# Fitting a nanobody to an XPB helicase domain

How can a binder cover an exposed tryptophan while satisfying the polar side chains and backbone groups around it? That is the problem posed by this site on the ERCC3/RAD25/XPB helicase C-terminal domain-containing protein from Pelotomaculum. The structures and binding effects described here, however plausible, are computed rather than measured.

Target sequence: MARADGKGNLVFALIGPKWYEILPRTLERLGFQIPVTCYEIKVPLEGVDKEKYENERNWRKLRRIAAGNKRKKSILSHLLAAFWTKKVIIVSYYRNLAEEAGNEHQIPVIAKAVVCQYLQQLLDDFNQGKITRLIGTSAIEKLPVENCEIMIALSYQQGSKREEYLRLGKIIKNNRRVNRGFLYSLVSAKSIEEEDYSKRRRWLINYGYRYRILSVEELLEGDITDEAD

Starting nanobody: QVQLQESGGGLVQAGGSLRLSCAASGRTDSIYAMGWFRQAPGTEREFVAAILWSGGSTYYADSVKGRFTISIDKAKNTVYLQMNSLKPEDTAVYYCAARGPQRPGGGSDYWGQGTQVTVSS

Backbone model:
């Protein structure tokens, strides 16, 4: 029985779940998954957001303030411009933050995994490359997306190792047209998000993903497209 | 449904300047961003600069920061790229791009035909 807190032992049925957990590096070597490089971008809390954070004690509210860090908006805009020609999926645990980004950048938001004619057309267009941007909450993890090159996480909620593994595996998929995938996680510095992302970092490295931590300045000064070559 | 026409390319000596223009026509009311890309022979097309239509925020590749400036004239539906302190490695075909909404049935990216910029040593 798997534990959701990310610390527990997986309990396997004799017939079942262990053989479902093939490591990403093994899938990569077998050609089922492209290599993925993970960037963690430390985004400072500033101004009003910093004041709100320092004056708050409730853990749920602290997570919302950190996730809603307004400096992340400028970083997202930079990444979308730099990756103009790449297929990008943006993810946010908080629906309101996903909707704000969608309104600002004219990107459709998938907040429910209920397939209808509109959603099916959206997925078909993304998979065919007719549109190159989608934003989703956790609902997007349940949908068949293809040829995703870049994933940008605006917020992260701690989950089990199994949930994290499935999340990345379903969004960043192998395709002959895509040679390498990138995950950019926007993490509010000196906040509760750093603790959440330190656990995720350990899991990603242990599963064989390449992982780098960057400041905003390093991101903005570096040519982030050099590694896509 | 959006047509982009670049102009202003040409031959220039190293250290010189050029100004590229890109006029958008057609259904331009849906454009939310415009940008410039370039491609030298034997290389992939690379990002140069972008500007958001409503807010005017600008973004540049590291290789051109401090030398190139992107700007817009909303009344003319035109984006400009001022290129200063040109180097031979800036030699490329420069393409204008426009991005529209990401919606079902939409073709959301538009490209110009390109204009040649050649920087001689």
């Amino acid at each position: 029985m798997a534990r959701a807190d990310g610390k527990g032992n997986l309990v396997f049925a004799l017939i079942g779940p262990k053989w479902y957990e093939i490591l990403p590096r093994t899938l990569e070597r077998l050609g089922f998954q492209i290599p993925v490089t993970c960037y963690e971008i430390k985004v400072p809390l500033e101004g009003v957001d910093k004041e709100k954070y320092e004056n708050e004690r409730n853990w749920r509210k602290l997570r919302r303030i950190a996730a809603g860090n307004k400096r992340k908006k400028s970083i997202l805009s930079h990444l979308l411009a730099a990756f103009w020609t790449k297929k990008v999926i943006i993810v946010s645990y908080y629906r309101n933050l996903a909707e704000e980004a969608g309104n600002e950048h004219q990107i459709p938001v998938i907040a429910k995994a209920v397939v209808c004619q509109y959603l099916q057309q959206l997925l078909d267009d993304f998979n065919q490359g007719k549109i190159t941007r989608l934003i989703g909450t956790s609902a997007i993890e349940k949908l068949p997306v293809e040829n995703c090159e870049i994933m940008i996480a605006l917020s992260y909620q701690q989950g089990s190792k199994r949930e994290e593994y499935l999340r990345l595996g379903k969004i960043i998929k192998n395709n002959r047209r895509v040679n390498r995938g990138f995950l950019y996680s926007l993490v509010s510095a000196k906040s509760i998000e750093e603790e959440d992302y330190s656990k995720r970092r350990r899991w990603l490295i242990n599963y064989g993903y390449r992982y780098r931590i960057l400041s905003v300045e390093e991101l903005l000064e570096g040519d982030i497209t050099d590694e896509a070559d | 449904q959006v047509q982009l026409q670049e102009s202003g390319g040409g031959l220039v000596q190293a250290g010189g300047s050029l100004r590229l223009s890109c006029a958008a026509s057609g259904r331009t009311d849906s454009i939310y961003a415009m940008g410039w890309f370039r491609q030298a022979p034997g290389t992939e097309r690379e990002f140069v600069a972008a500007i958001l239509w409503s807010g005017g925020s600008t973004y540049y590749a590291d290789s051109v920061k401090g030398r190139f400036t992107i700007s817009i004239d909303k009344a003319k539906n035109t984006v400009y790229l001022q290129m200063n302190s040109l180097k031979p490695e800036d030699t490329a075909v420069y393409y204008c791009a426009a991005r529209g909404p990401q919606r079902p049935g939409g073709g959301s990216d538009y490209w110009g035909q390109g204009t040649q910029v050649t920087v001689s040593s």

Numbering is sequential along each chain and follows no antibody scheme. All substitutions are in the binder.

At the start, binder residues A33, F37, A50, A97 and R99 surround target W84. The binder's Y59 lies against a helix, while its third binding loop, CDR3, reaches the target strand carrying I131 to R133.

## CDR3 and the target strand

Would P to K at position 101 and Q to K at position 102 be worth keeping?

Result: No, predicted binding declines sharply. Binder P101 only grazes the target, but Q102 hydrogen-bonds to the backbone of target T132 and R133. Lysine may fit poorly beside that positive arginine, though the variant has no reliable pose to confirm this.

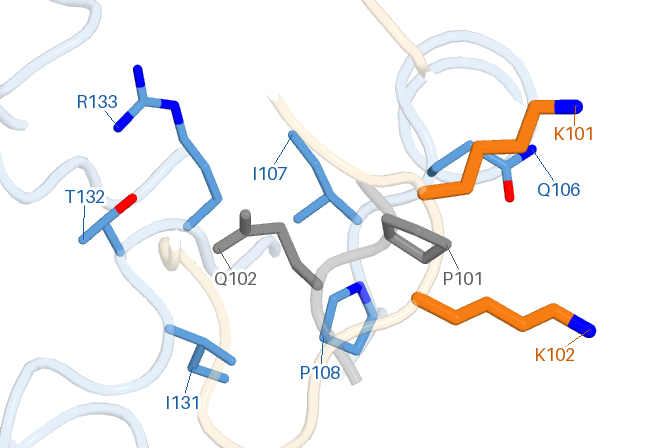
Q to K at position 102 and P to K at position 101 near target Q106, T132 and R133, with old side chains gray, new ones orange and target residues blue. These views use one predicted model apiece and draw its polar contacts as dashes; the text counts only contacts that most of the models share.

## The tryptophan and its surroundings

What is the binding consequence of A to E at position 33 with S to T at position 57?

Result: Enhanced predicted binding, so both carry forward. The pose shifts, binder E33 adds a hydrogen bond to target W84, and T57 bonds to the backbone of target E104, where serine had no steady contact. Either could account for the gain.

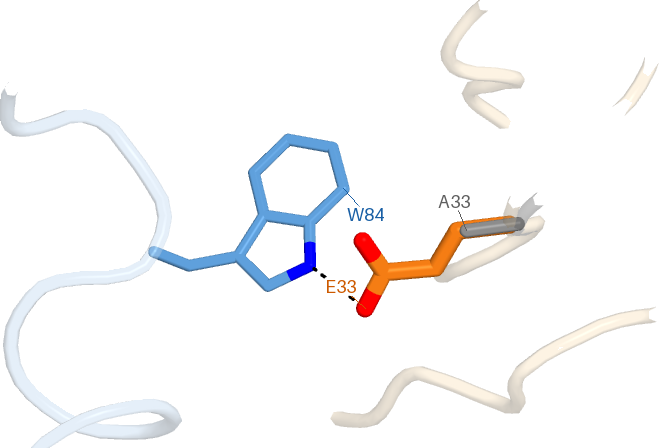
A to E at position 33 beside target W84.

What would you expect from R to M at position 99 with R to Q at position 103?

Result: Expect much weaker binding. In the best design so far, R99 rests against target W84 and hydrogen-bonds to its backbone, while binder R103 makes only glancing contact. The variant cannot be placed reliably, so the cause is uncertain.

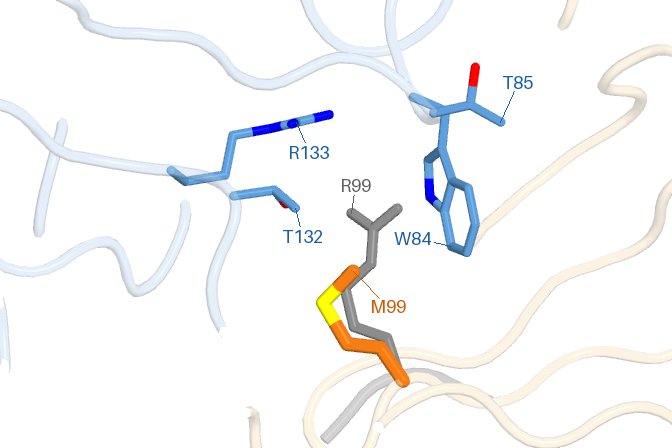
R to M at position 99 near target W84, T85 and R133.

Would S to I at position 54 and Y to N at position 59 be worth adopting?

Result: Yes, predicted binding improves, and both are kept. Binder N59 trades tyrosine's hydrogen bond to target H105 for bonds to S77 and the H78 backbone. Binder I54 has no steady contact. Elsewhere, binder D109 gains a hydrogen bond to target W84 as E33 loses its own, so credit is hard to assign.

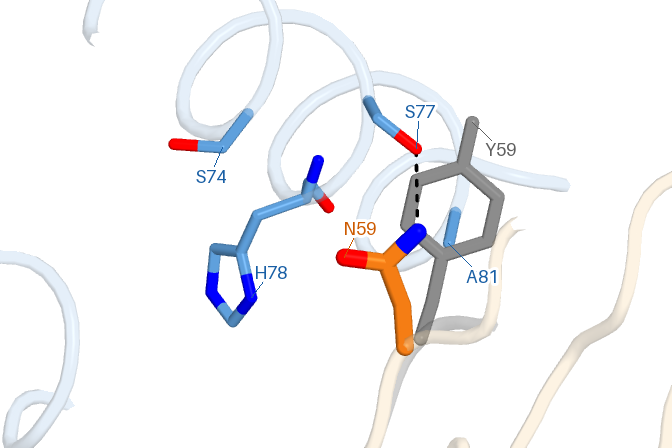
Y to N at position 59 beside target S77, H78 and A81.

On this new background, how does binding respond to R to M at position 99 with R to Q at position 103?

Result: Greatly reduced predicted binding, again without a dependable pose. Binder R103 only brushes target L122, D125 and I131, making the change at position 99 the likelier cause.

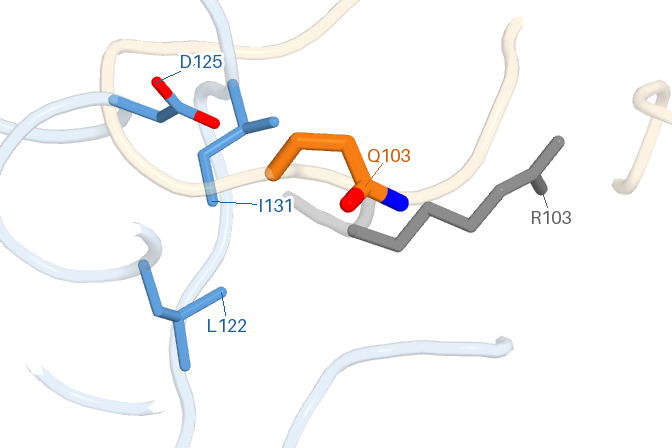
R to Q at position 103 near target L122, D125 and I131.

What should follow from E to S at position 33 with Q to K at position 102?

Result: Expect far weaker binding. The substitutions replace one side chain lying against target W84 and another bonded to the target strand. Both variants carrying K102 lack a trustworthy pose, which implicates lysine without isolating it.

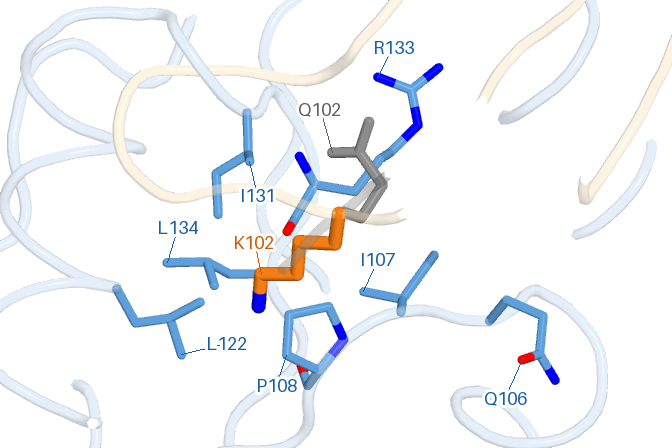
Q to K at position 102 among target Q106, I131 and R133.

## The helix face

Would you keep N to H at position 59, A to M at position 97 and P to Q at position 101?

Result: No, computed binding falls steeply. Binder H59 touches target A81 but lacks asparagine's hydrogen bonds to the helix. Binder M97 still meets target W84, and Q101 remains peripheral. The lost bonds, including that from binder D109 to the tryptophan, may contribute.

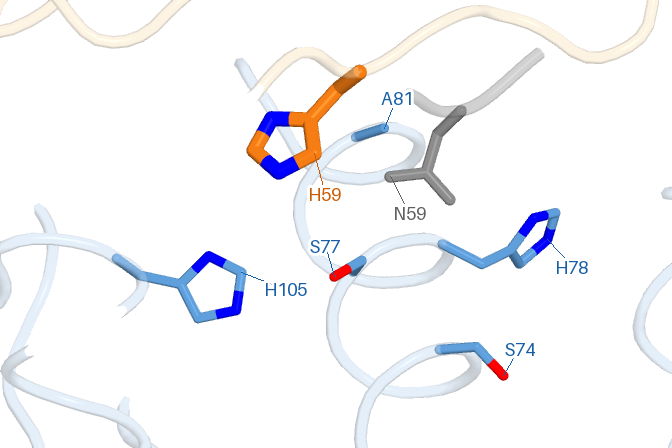
N to H at position 59 near target S77, H78 and A81.

What is the effect of E to A at position 33, N to Y at position 59 and R to Q at position 103?

Result: Enhanced predicted binding, and this becomes the best design so far. Binder A33 keeps contact with target W84. The restored Y59 nestles against target L80, A81, W84 and H105, hydrogen-bonding to the histidine. Binder Q103 bonds to target Y118, where arginine only skimmed the surface. This suggests that M99 was the main trouble in the earlier pairings.

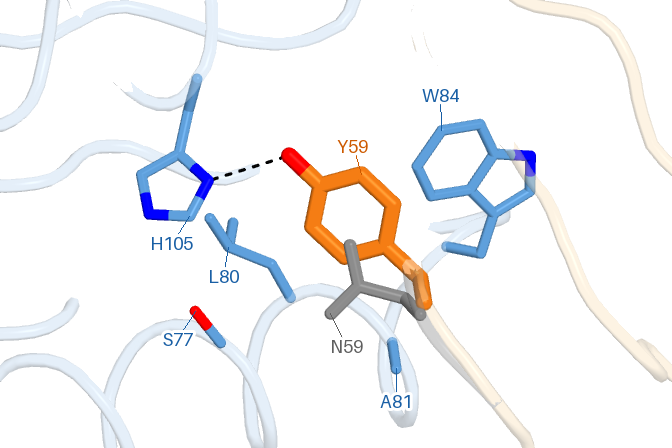
N to Y at position 59 among target L80, A81, W84 and H105.

## Around target W84, H105 and Q106

What would you expect from T to N at position 57 with R to S at position 99?

Result: Expect much weaker binding. The pose shifts, and both positions lose hydrogen bonds to the target backbone, at E104 and W84 respectively. Serine still touches the tryptophan but probably covers it less well.

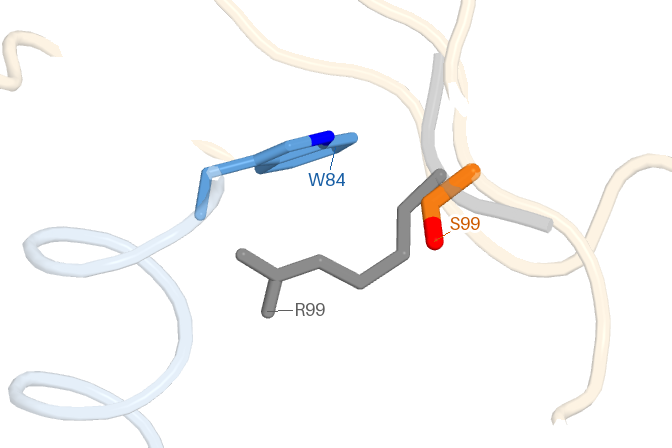
R to S at position 99 beside target W84.

Are Y to H at position 32 and G to I at position 107 worth adopting?

Result: No, modelled binding declines greatly. Binder H32 stays against target Q106 but loses the bond to the H105 backbone. Binder I107 finds no steady partner, whereas glycine grazed target K130. The pose shifts, perhaps because a branched residue restricts a loop that glycine left flexible.

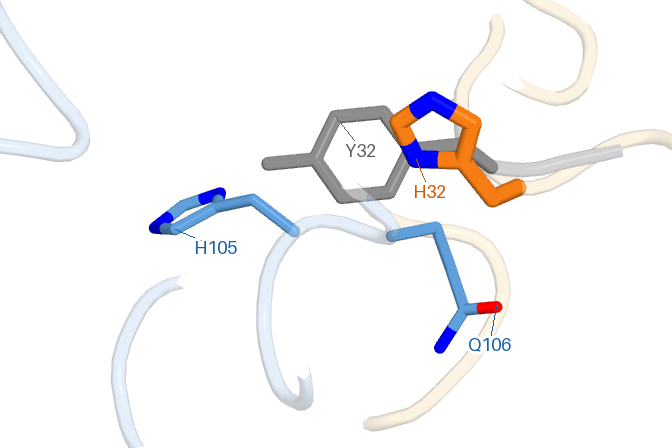
Y to H at position 32 beside target H105 and Q106.

How does binding fare with Y to N at position 59 and R to H at position 99?

Result: Sharply reduced predicted binding. Binder H99 preserves the bond to the backbone of target W84, so that bond alone is not enough. In the shifted pose, binder N59 touches target A81 and A82 without the hydrogen bonds it made earlier, suggesting that its value depends on context.

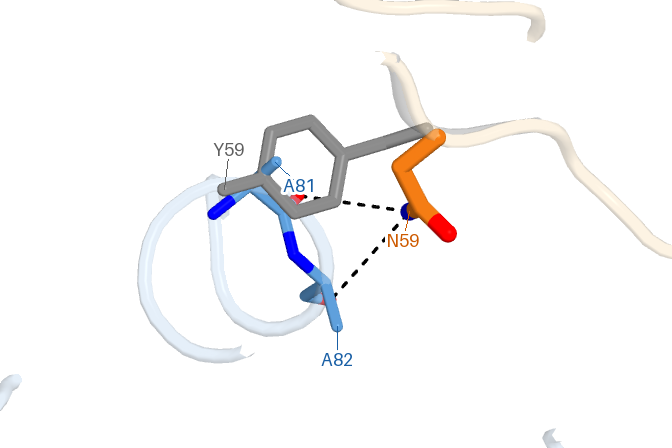
Y to N at position 59 beside target A81 and A82.

What do you anticipate from Y to V at position 59 with R to A at position 99?

Result: Expect far weaker binding. The nanobody adopts a different pose, with V59 against target H78, A81 and A82, and A99 against target W84. Both side chains are smaller and cannot hydrogen-bond, which plausibly loosens the hold around the tryptophan.

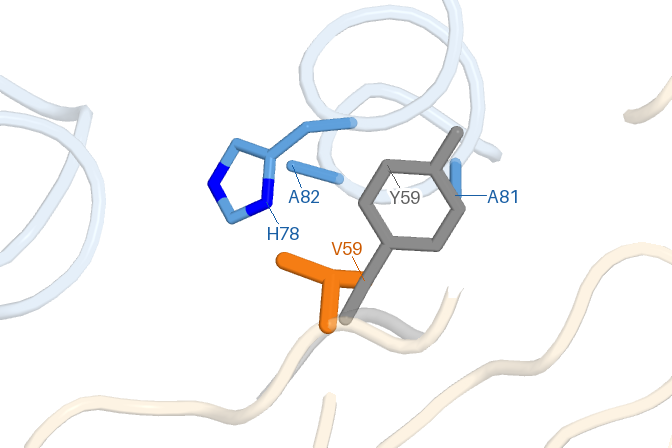
Y to V at position 59 beside target H78, A81 and A82.

Would Y to L at position 32, L to M at position 52 and Y to S at position 59 be worth keeping?

Result: No, predicted binding declines. All three positions lose contact with target H105. Binder L32 still meets target Q106, while M52 and S59 settle near target A81 in a shifted pose. New contacts from binder T57 and T58 to that helix apparently do not compensate.

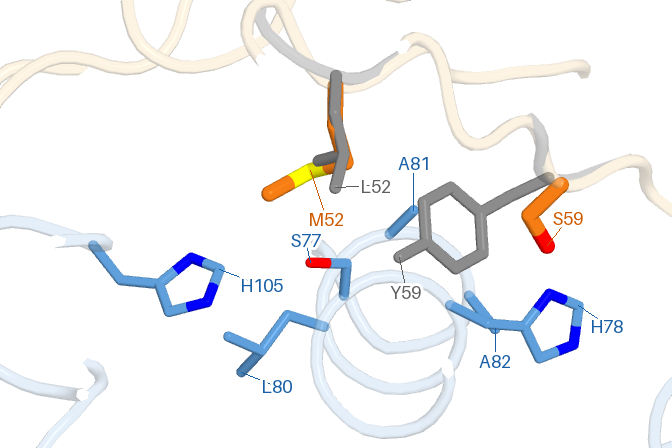
Y to S at position 59 and L to M at position 52 near target S77, A81 and H105.

What is the consequence of Y to D at position 32, I to N at position 54 and R to F at position 99?

Result: Essentially unaltered predicted binding, and the variant is not carried forward. Binder D32 and N54 only brush target Q106, and the bonds to the backbones of target H105 and W84 disappear. Binder F99 may offset this by laying an aromatic ring against the tryptophan and removing a positive charge near target R133.

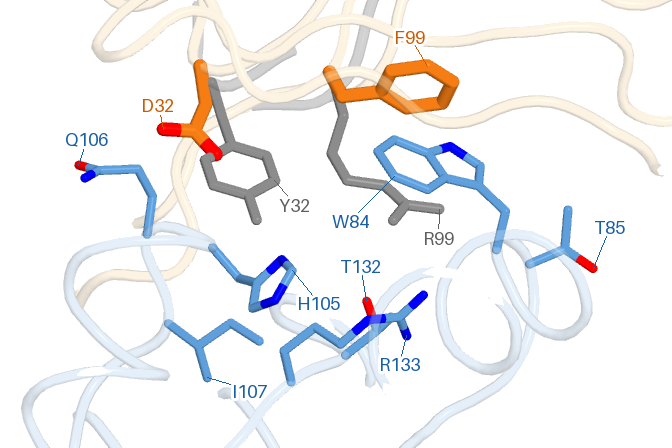
R to F at position 99 and Y to D at position 32 near target W84, H105, Q106 and R133.

## The whole interface

The best design overall carries S to I at position 54, S to T at position 57 and R to Q at position 103. It is predicted to bind far better than the start, with a confidently modelled interface.

Final sequence: QVQLQESGGGLVQAGGSLRLSCAASGRTDSIYAMGWFRQAPGTEREFVAAILWIGGTTYYADSVKGRFTISIDKAKNTVYLQMNSLKPEDTAVYYCAARGPQQPGGGSDYWGQGTQVTVSS

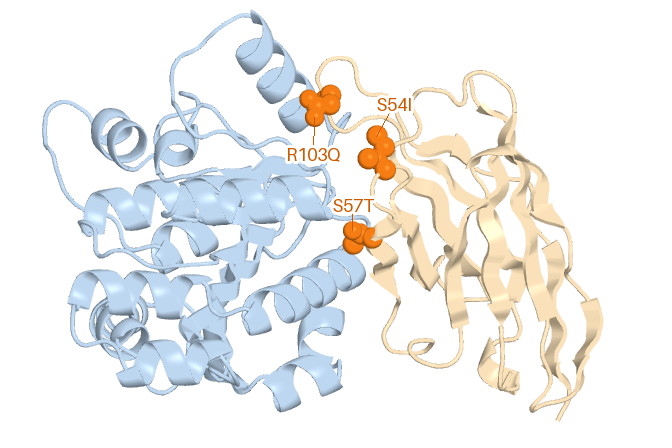
The final complex, with the target pale blue, the binder pale orange and side chains that differ from the start as orange spheres.

The predictions favor enclosing target W84 with small binder residues A33 and A50, aromatic F37, F47 and Y59, and a large side chain at position 99. Arginine serves there, and phenylalanine appears tolerated.

Around this core, they favor neutral hydrogen-bonding side chains: binder Y32, T57 and Q102 against the target backbone, Y59 against target H105, and Q103 against target Y118. Binder L52, I54 and P104 add nonpolar packing.

They disfavor variants with lysine at position 102, with methionine, serine, histidine or alanine at 99, or with histidine, valine or serine at 59, as well as H32 paired with I107. Each of these substitutions comes with others, so its individual cost remains an inference.